Client: Which surface does this binder cover? The target is a PH (Pleckstrin Homology) domain-containing protein from Micromonosporaceae, and the design is a 74-residue minibinder.

Target sequence: MDLFFRTFLPAAAEAGLAAPIMSRHLPILRQCVAADDATVLVARCTRPDAQVPGNYLLLLTSRRLVVTRQTRLLQRLSLHLNTELRHLNNITWAPDPRLPALELAATAVDGVRERYLLRVGRRQPVAQLDALLNQAFHGGGAAVPPVAESTRSARRTTFSPAVAV

Starting binder: GARRLVAEVREAVEELSPAERREVVRFGRDPAPVANRVAARLRERYGPGSAAEERQVIELARVILLYEVDQKLQ

Predicted structure:
Amino acid sequence: MDLFFRTFLPAAAEAGLAAPIMSRHLPILRQCVAADDATVLVARCTRPDAQVPGNYLLLLTSRRLVVTRQTRLLQRLSLHLNTELRHLNNITWAPDPRLPALELAATAVDGVRERYLLRVGRRQPVAQLDALLNQAFHGGGAAVPPVAESTRSARRTTFSPAVAV
Amino acid sequence: GARRLVAEVREAVEELSPAERREVVRFGRDPAPVANRVAARLRERYGPGSAAEERQVIELARVILLYEVDQKLQ
């Protein structure tokens, strides 16, 4: 059992994904990610900028951001986004003030700002998504002092892999 | 929690024989009979869970079994 799947299954279960959804999306997701790529989080999401509501699934791994869409018409799956994280700029996330949700946004190489409203599962609080994103993008003991008590209470975090190392 | 449940289901699927895993292919890629066997073994080992937990066990086992079959057929 490869690392991707070993880490995908618990992340998807915590996100409250039903097994039919997992099985439907996995063939496409597997083709996008390496077997040794680790899942950071999985979430159902919506796109606040889309004119037509859609059912999206977002997969964040250590190396990639992949978003799939299930259409209503033929229940087909398509790739909406499939990119390496190093090709994204200005990755940001913040809890939604009204919904049990977190907005994740990133700028693709074509300059398009992709925004996703991640819905939390019943047993997955928004703070858990925030912690996973902080560990993924700020983990590893960056040069931030241990007692940096500045007024970062806004909790909006930014990661730009193309600019930083 | 969900992480512990996934770990227990994964372990139980790994305990299946190669012949039991091949049954999924034999039944037209229908993992349900083998997934029900996994659930029965976990129930024997840990006692019955809630209806929702037992359904989740079967569903997780189905995902794992289908994923393993798809990898072997490549």

Consultant: It covers a mostly helical patch at the start of the target sequence, where nonpolar F5, L9, P10, A13, A19, M22 and L26 lie alongside charged D2, R6, E14 and R30. The binder meets it with helices 1 and 4. Every structure and binding outcome here comes from computation, not measurement.

Client: The first step is Y67W, in binder helix 4. The tyrosine hydrogen-bonds to target D2 and lies against F5, L26 and R30. What happens?

Consultant: Predicted affinity falls. Tryptophan keeps target F5, L26 and R30 and reaches F4, while binder D70 gains a backbone hydrogen bond to target R30. The bond to D2 disappears, however, and the additions apparently cannot make up for it.

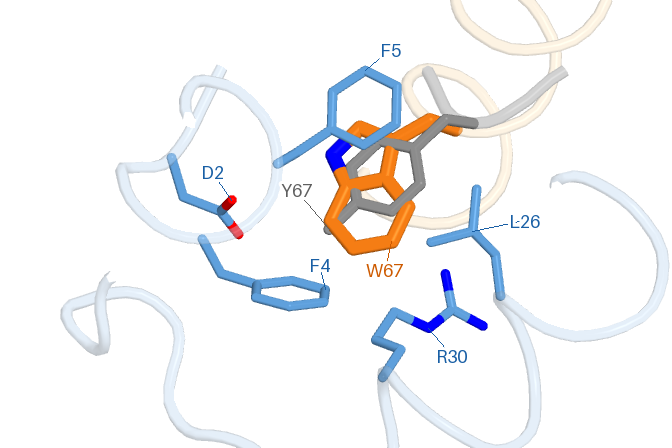
Y67W, with the old side chain gray, the new one orange, and target D2, F4, F5, L26 and R30 blue. Dashes in these pictures mark polar contacts in a single prediction; the text goes by what most predictions agree on, which may be fewer bonds.

Client: What about V63K? This helix 4 valine sits among target F5, L9, A19 and M22.

Consultant: The calculation strongly disfavors it and yields no reliable bound arrangement. Lysine would probably bury a charge among nonpolar side chains, giving up water with no partner to compensate.

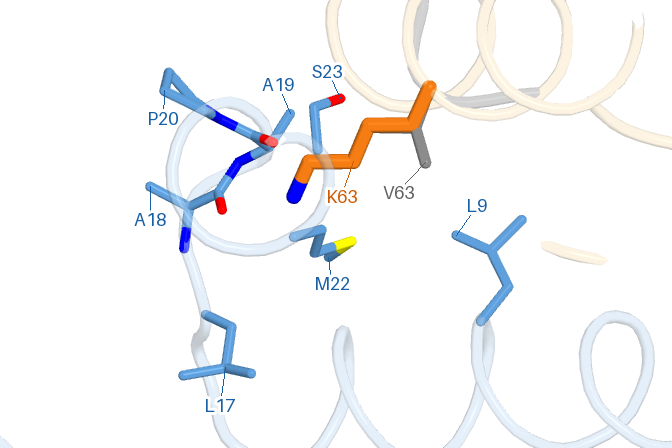
V63K, laid onto the earlier design's pose, near target L9, A19 and M22.

Client: In helix 1, binder A2 rests against target A13 and E14. How does A2Q fare?

Consultant: It is predicted to weaken binding. Glutamine only grazes target A13 and R123, so the longer side chain seems to lose alanine's close fit.

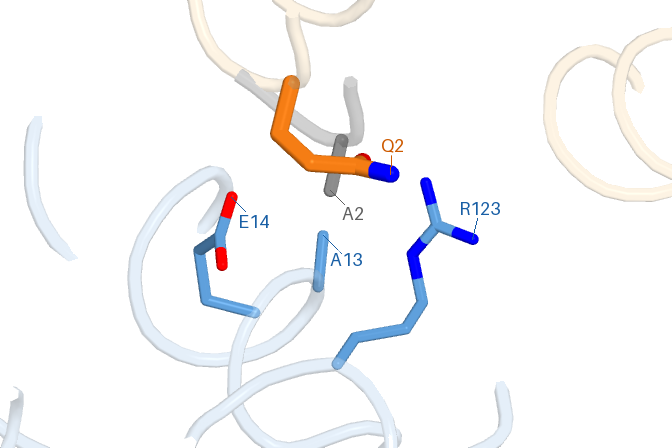
A2Q beside target A13, E14 and R123.

Client: And A2H, at that same alanine beside target A13 and E14?

Consultant: This replacement is expected to reduce affinity. Histidine touches target A13 and hydrogen-bonds to its backbone, but loses E14. Together with glutamine, it suggests that a small residue suits this spot.

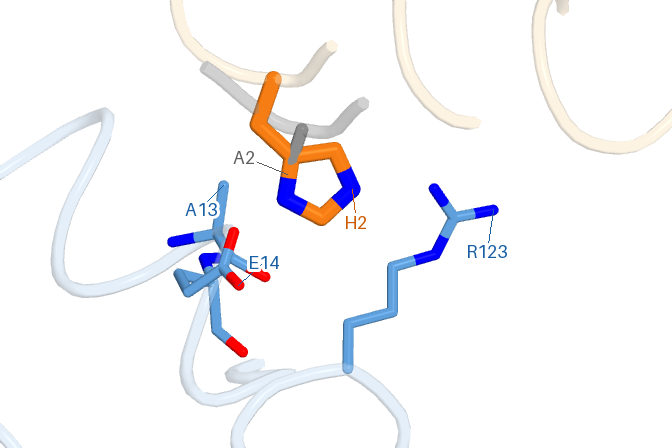
A2H with target A13, E14 and R123.

Client: Binder R3 lies against target P10 and forms a salt bridge with target E14. What does R3M do?

Consultant: The variant is predicted to bind more weakly. Methionine still touches both residues, and binder Q74 picks up target R30, but the salt bridge is gone. The charge probably supplies something that packing alone does not.

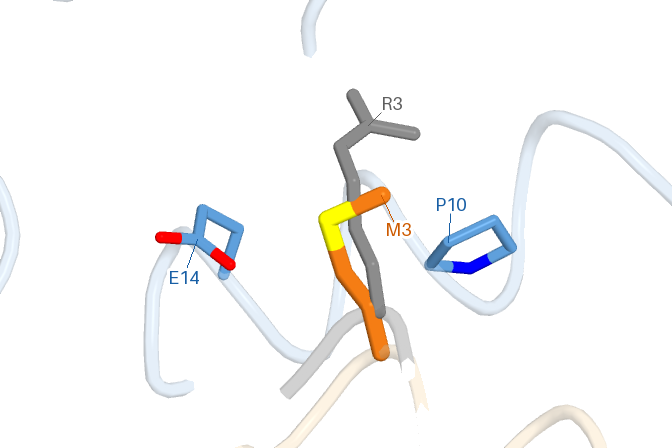
R3M next to target P10 and E14.

Client: Suppose the replacement is Y67H, at the tyrosine that bonds to target D2 and touches F5, L26 and R30.

Consultant: Predicted affinity falls sharply, and the starting sequence remains the working design. The binder cannot be placed with confidence, so there are no new contacts to interpret. Histidine may be too short to span tyrosine's partners.

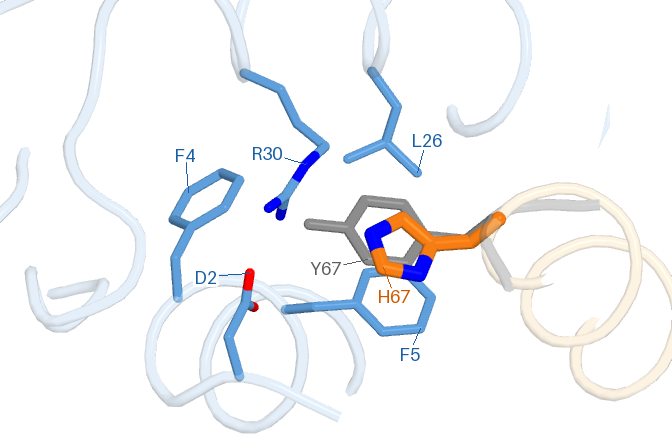
Y67H among target D2, F5, L26 and R30.

Client: Binder R10, in helix 1, leans on target M1 and R6. How about R10I?

Consultant: Predicted affinity rises, and R10I enters the working design. Isoleucine contacts target M1 and L9, and binder L60 gains target M22, although binder Q71 loses its hydrogen bond to target D2. Plausibly it helps both to add nonpolar packing and to remove a positive charge beside target R6.

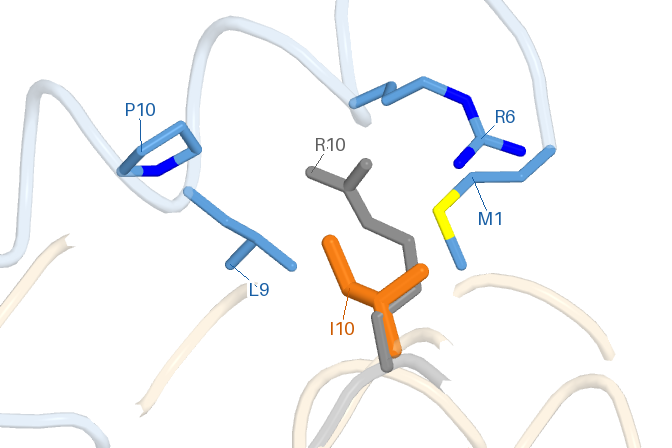
R10I with target M1, R6, L9 and P10.

Client: In this background, binder Y67 hydrogen-bonds to both target D2 and R30, and still touches F5 and L26. What does Y67H do here?

Consultant: It is predicted to weaken binding greatly. Histidine retains target F5 and R30 as neighbors but loses L26 and the hydrogen bonds, while binder I64 gains target M1. This supports the idea that tyrosine's ring and hydroxyl work together.

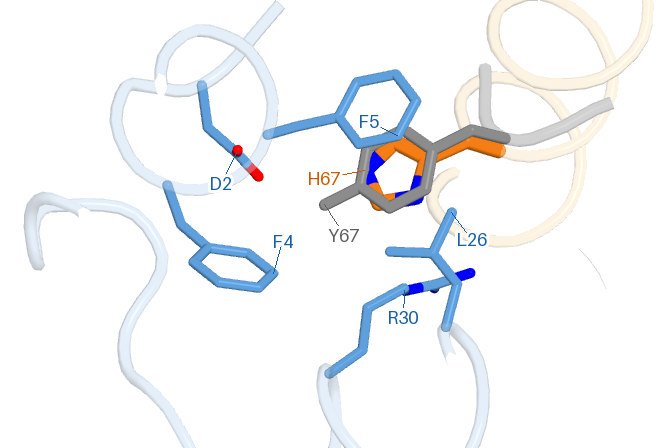
Y67H in the R10I background, with target D2, F5, L26 and R30.

Client: Binder I10 now contacts target M1 and L9. What if it is shortened by I10V?

Consultant: Predicted affinity is about the same, so isoleucine stays. Valine keeps target M1 but not L9, and binder L60 loses target M22. Those particular contacts seem to count for little here.

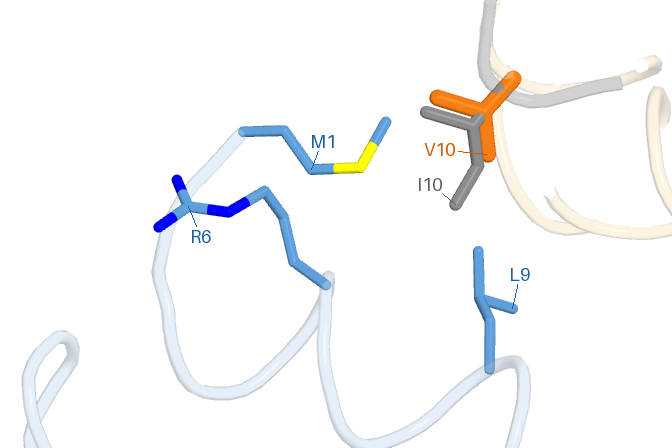
I10V near target M1, R6 and L9.

Client: One helical turn away, binder V6 sits on target L9 and P10. What comes of V6A?

Consultant: The calculation strongly favors it, and the working design becomes V6A/R10I. Alanine touches the same two residues, while binder I10 gains target P10, and binder L60 and V63 gain target L9. The smaller side chain probably lets both helices settle more closely onto the target.

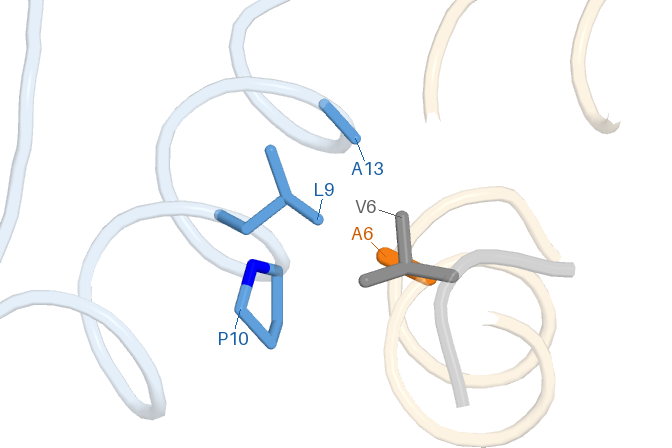
V6A facing target L9, P10 and A13.

Client: What about V63I, at the valine surrounded by target F5, L9, A19 and M22?

Consultant: That is expected to reduce affinity. Isoleucine keeps target F5, A19 and M22, but both it and binder A6 lose target L9. Even one extra carbon may be enough to disturb the fit.

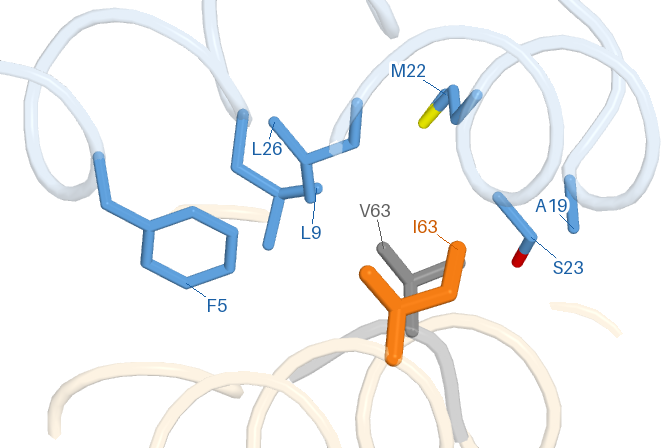
V63I among target F5, L9, A19 and M22.

Client: Its binder neighbor I64 touches target F5 and L9. How does I64A turn out?

Consultant: It is predicted to bind more tightly, making V6A/R10I/I64A the working design. Alanine contacts target M1 and F5. Binder V13 now reaches M1 too, binder E14 hydrogen-bonds to that residue's backbone, and binder L60 gains target A13. Removing bulk likely makes room for the start of the target chain.

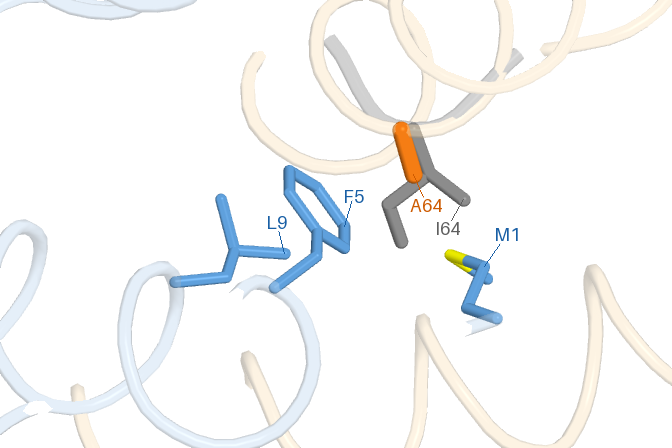
I64A beside target M1, F5 and L9.

Client: Binder I10 now lies against target M1, R6, L9 and P10. What does I10V give in this setting?

Consultant: The calculation has no real preference, and isoleucine is retained. Valine gives up target P10, and binder A64 loses target M1. Either branched nonpolar residue appears adequate here.

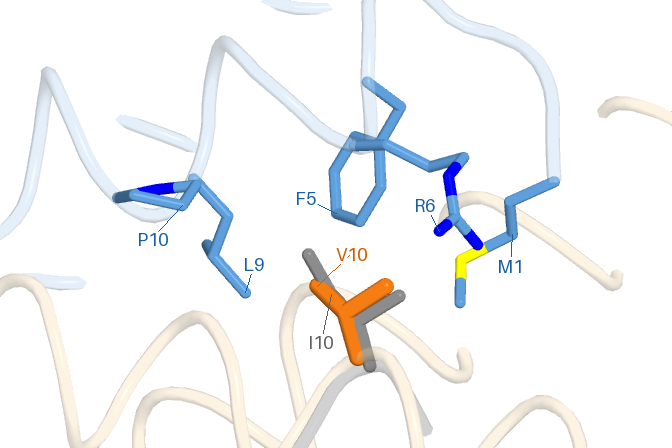
I10V with target M1, F5, R6, L9 and P10.

Client: Binder E68, in helix 4, touches target M1. What follows from E68D?

Consultant: Predicted affinity holds roughly level, so the replacement is not kept. Aspartate only brushes target M1. Binder I10 trades target P10 for F5, binder Y67 gains M1 as A64 loses it, and binder Q71 hydrogen-bonds to target D2. These shifts may simply cancel.

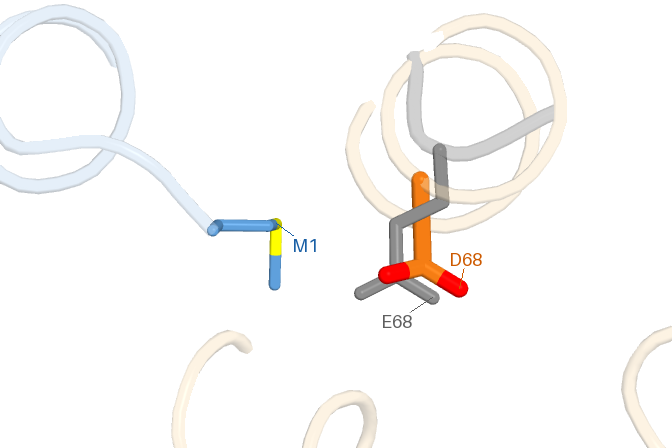
E68D next to target M1.

Client: The binder's own E14 bonds to the backbone of target M1 and forms a salt bridge with target R6. What about E14G?

Consultant: Binding is predicted to be essentially unchanged, and glutamate stays. Glycine loses both interactions and scarcely reaches M1. The contacts do not explain this result, though polar pairs can contribute little when water competes for them.

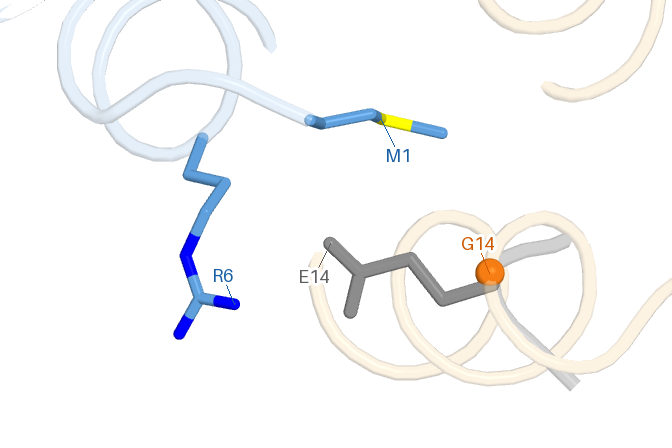
Binder E14G with target M1 and R6.

Client: Binder A7, in helix 1, makes only glancing contact with target P10. How does A7W do?

Consultant: Expected affinity hardly moves, leaving the working design as it is. Tryptophan lies against target R6 and P10, but this added contact may be too peripheral to matter.

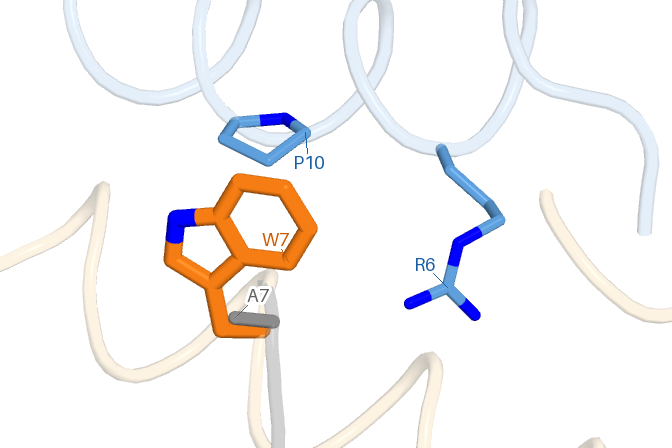
A7W alongside target R6 and P10.

Client: And A6R, at the binder alanine resting on target L9 and P10?

Consultant: Predicted affinity falls steeply. The arginine ends up near target R123, another positive charge. Binder I10 gains target F5, but binder A2 loses target A13, and binder R3 loses its packing against target P10 and E14. Bulk and repulsion probably combine to displace the start of helix 1.

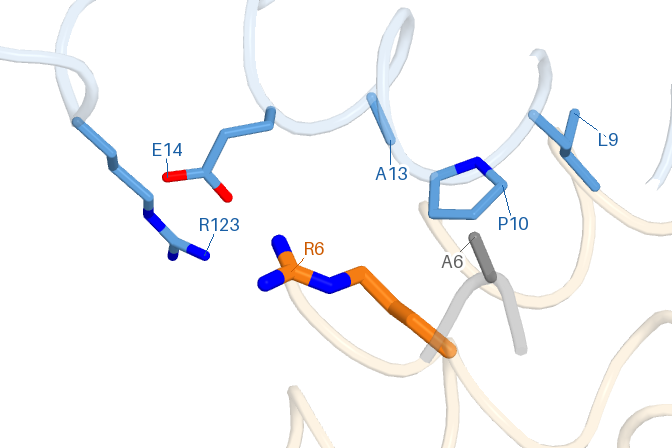
A6R with target L9, P10, A13, E14 and R123.

Client: Binder Q71, in helix 4, just skims target D2 and R30. What does the step to Q71Y bring?

Consultant: It is neither favored nor disfavored by the calculation, so glutamine remains. Tyrosine settles against target R30 while binder A64 loses target M1, possibly an even trade.

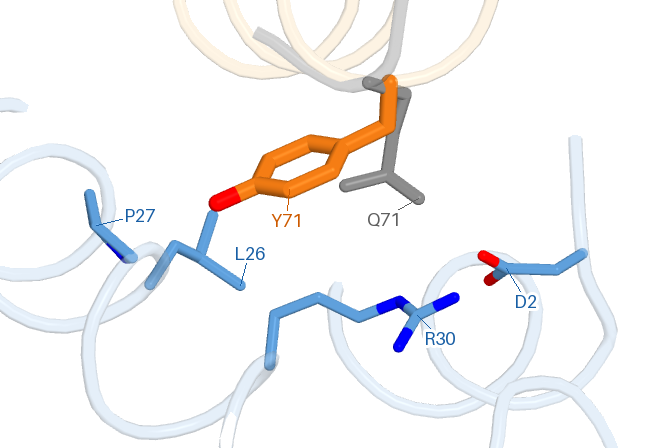
Q71Y near target D2, L26, P27 and R30.

Client: Which design comes out best overall?

Consultant: V6A/R10I/I64A, which is predicted to bind far more tightly than the starting design, with a confidently modelled interface.

Final binder: GARRLAAEVIEAVEELSPAERREVVRFGRDPAPVANRVAARLRERYGPGSAAEERQVIELARVALLYEVDQKLQ

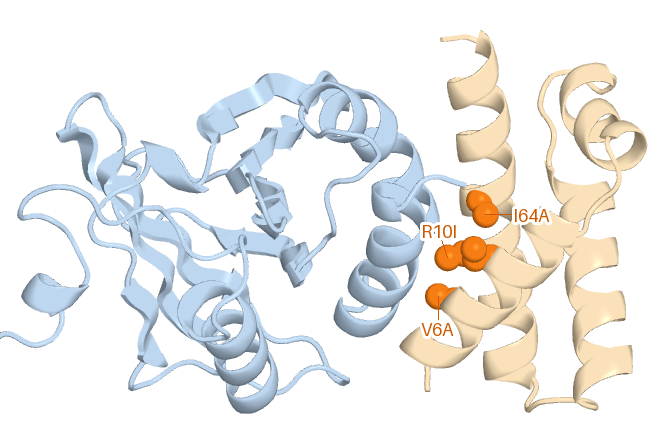
The whole final complex, with the target pale blue, the binder pale orange and the side chains of V6A/R10I/I64A as orange spheres.

Client: So what does this target want from a binder?

Consultant: The predictions favor a close, nonpolar fit over target M1, F5, L9 and P10. That means alanine at binder positions 6 and 64, where larger residues seem to hold the surfaces apart, and isoleucine or valine at 10. Valine is the best of those tried at binder position 63, as is alanine at 2. Binder L60 also lies on this patch, but no replacement tests it.

Two polar features appear to matter: the salt bridge from binder R3 to target E14, and binder Y67, which covers target F5 and L26 while hydrogen-bonding to D2 and R30. The replacements tried at binder positions 7, 14, 68 and 71 make little predicted difference, so a visible contact need not be a valuable one.

The predictions argue against extra bulk at binder positions 2, 6, 63 and 64, and against losing the charge at 3 or the tyrosine at 67. They most strongly disfavor histidine at 67 and long, positively charged side chains at 6 or 63.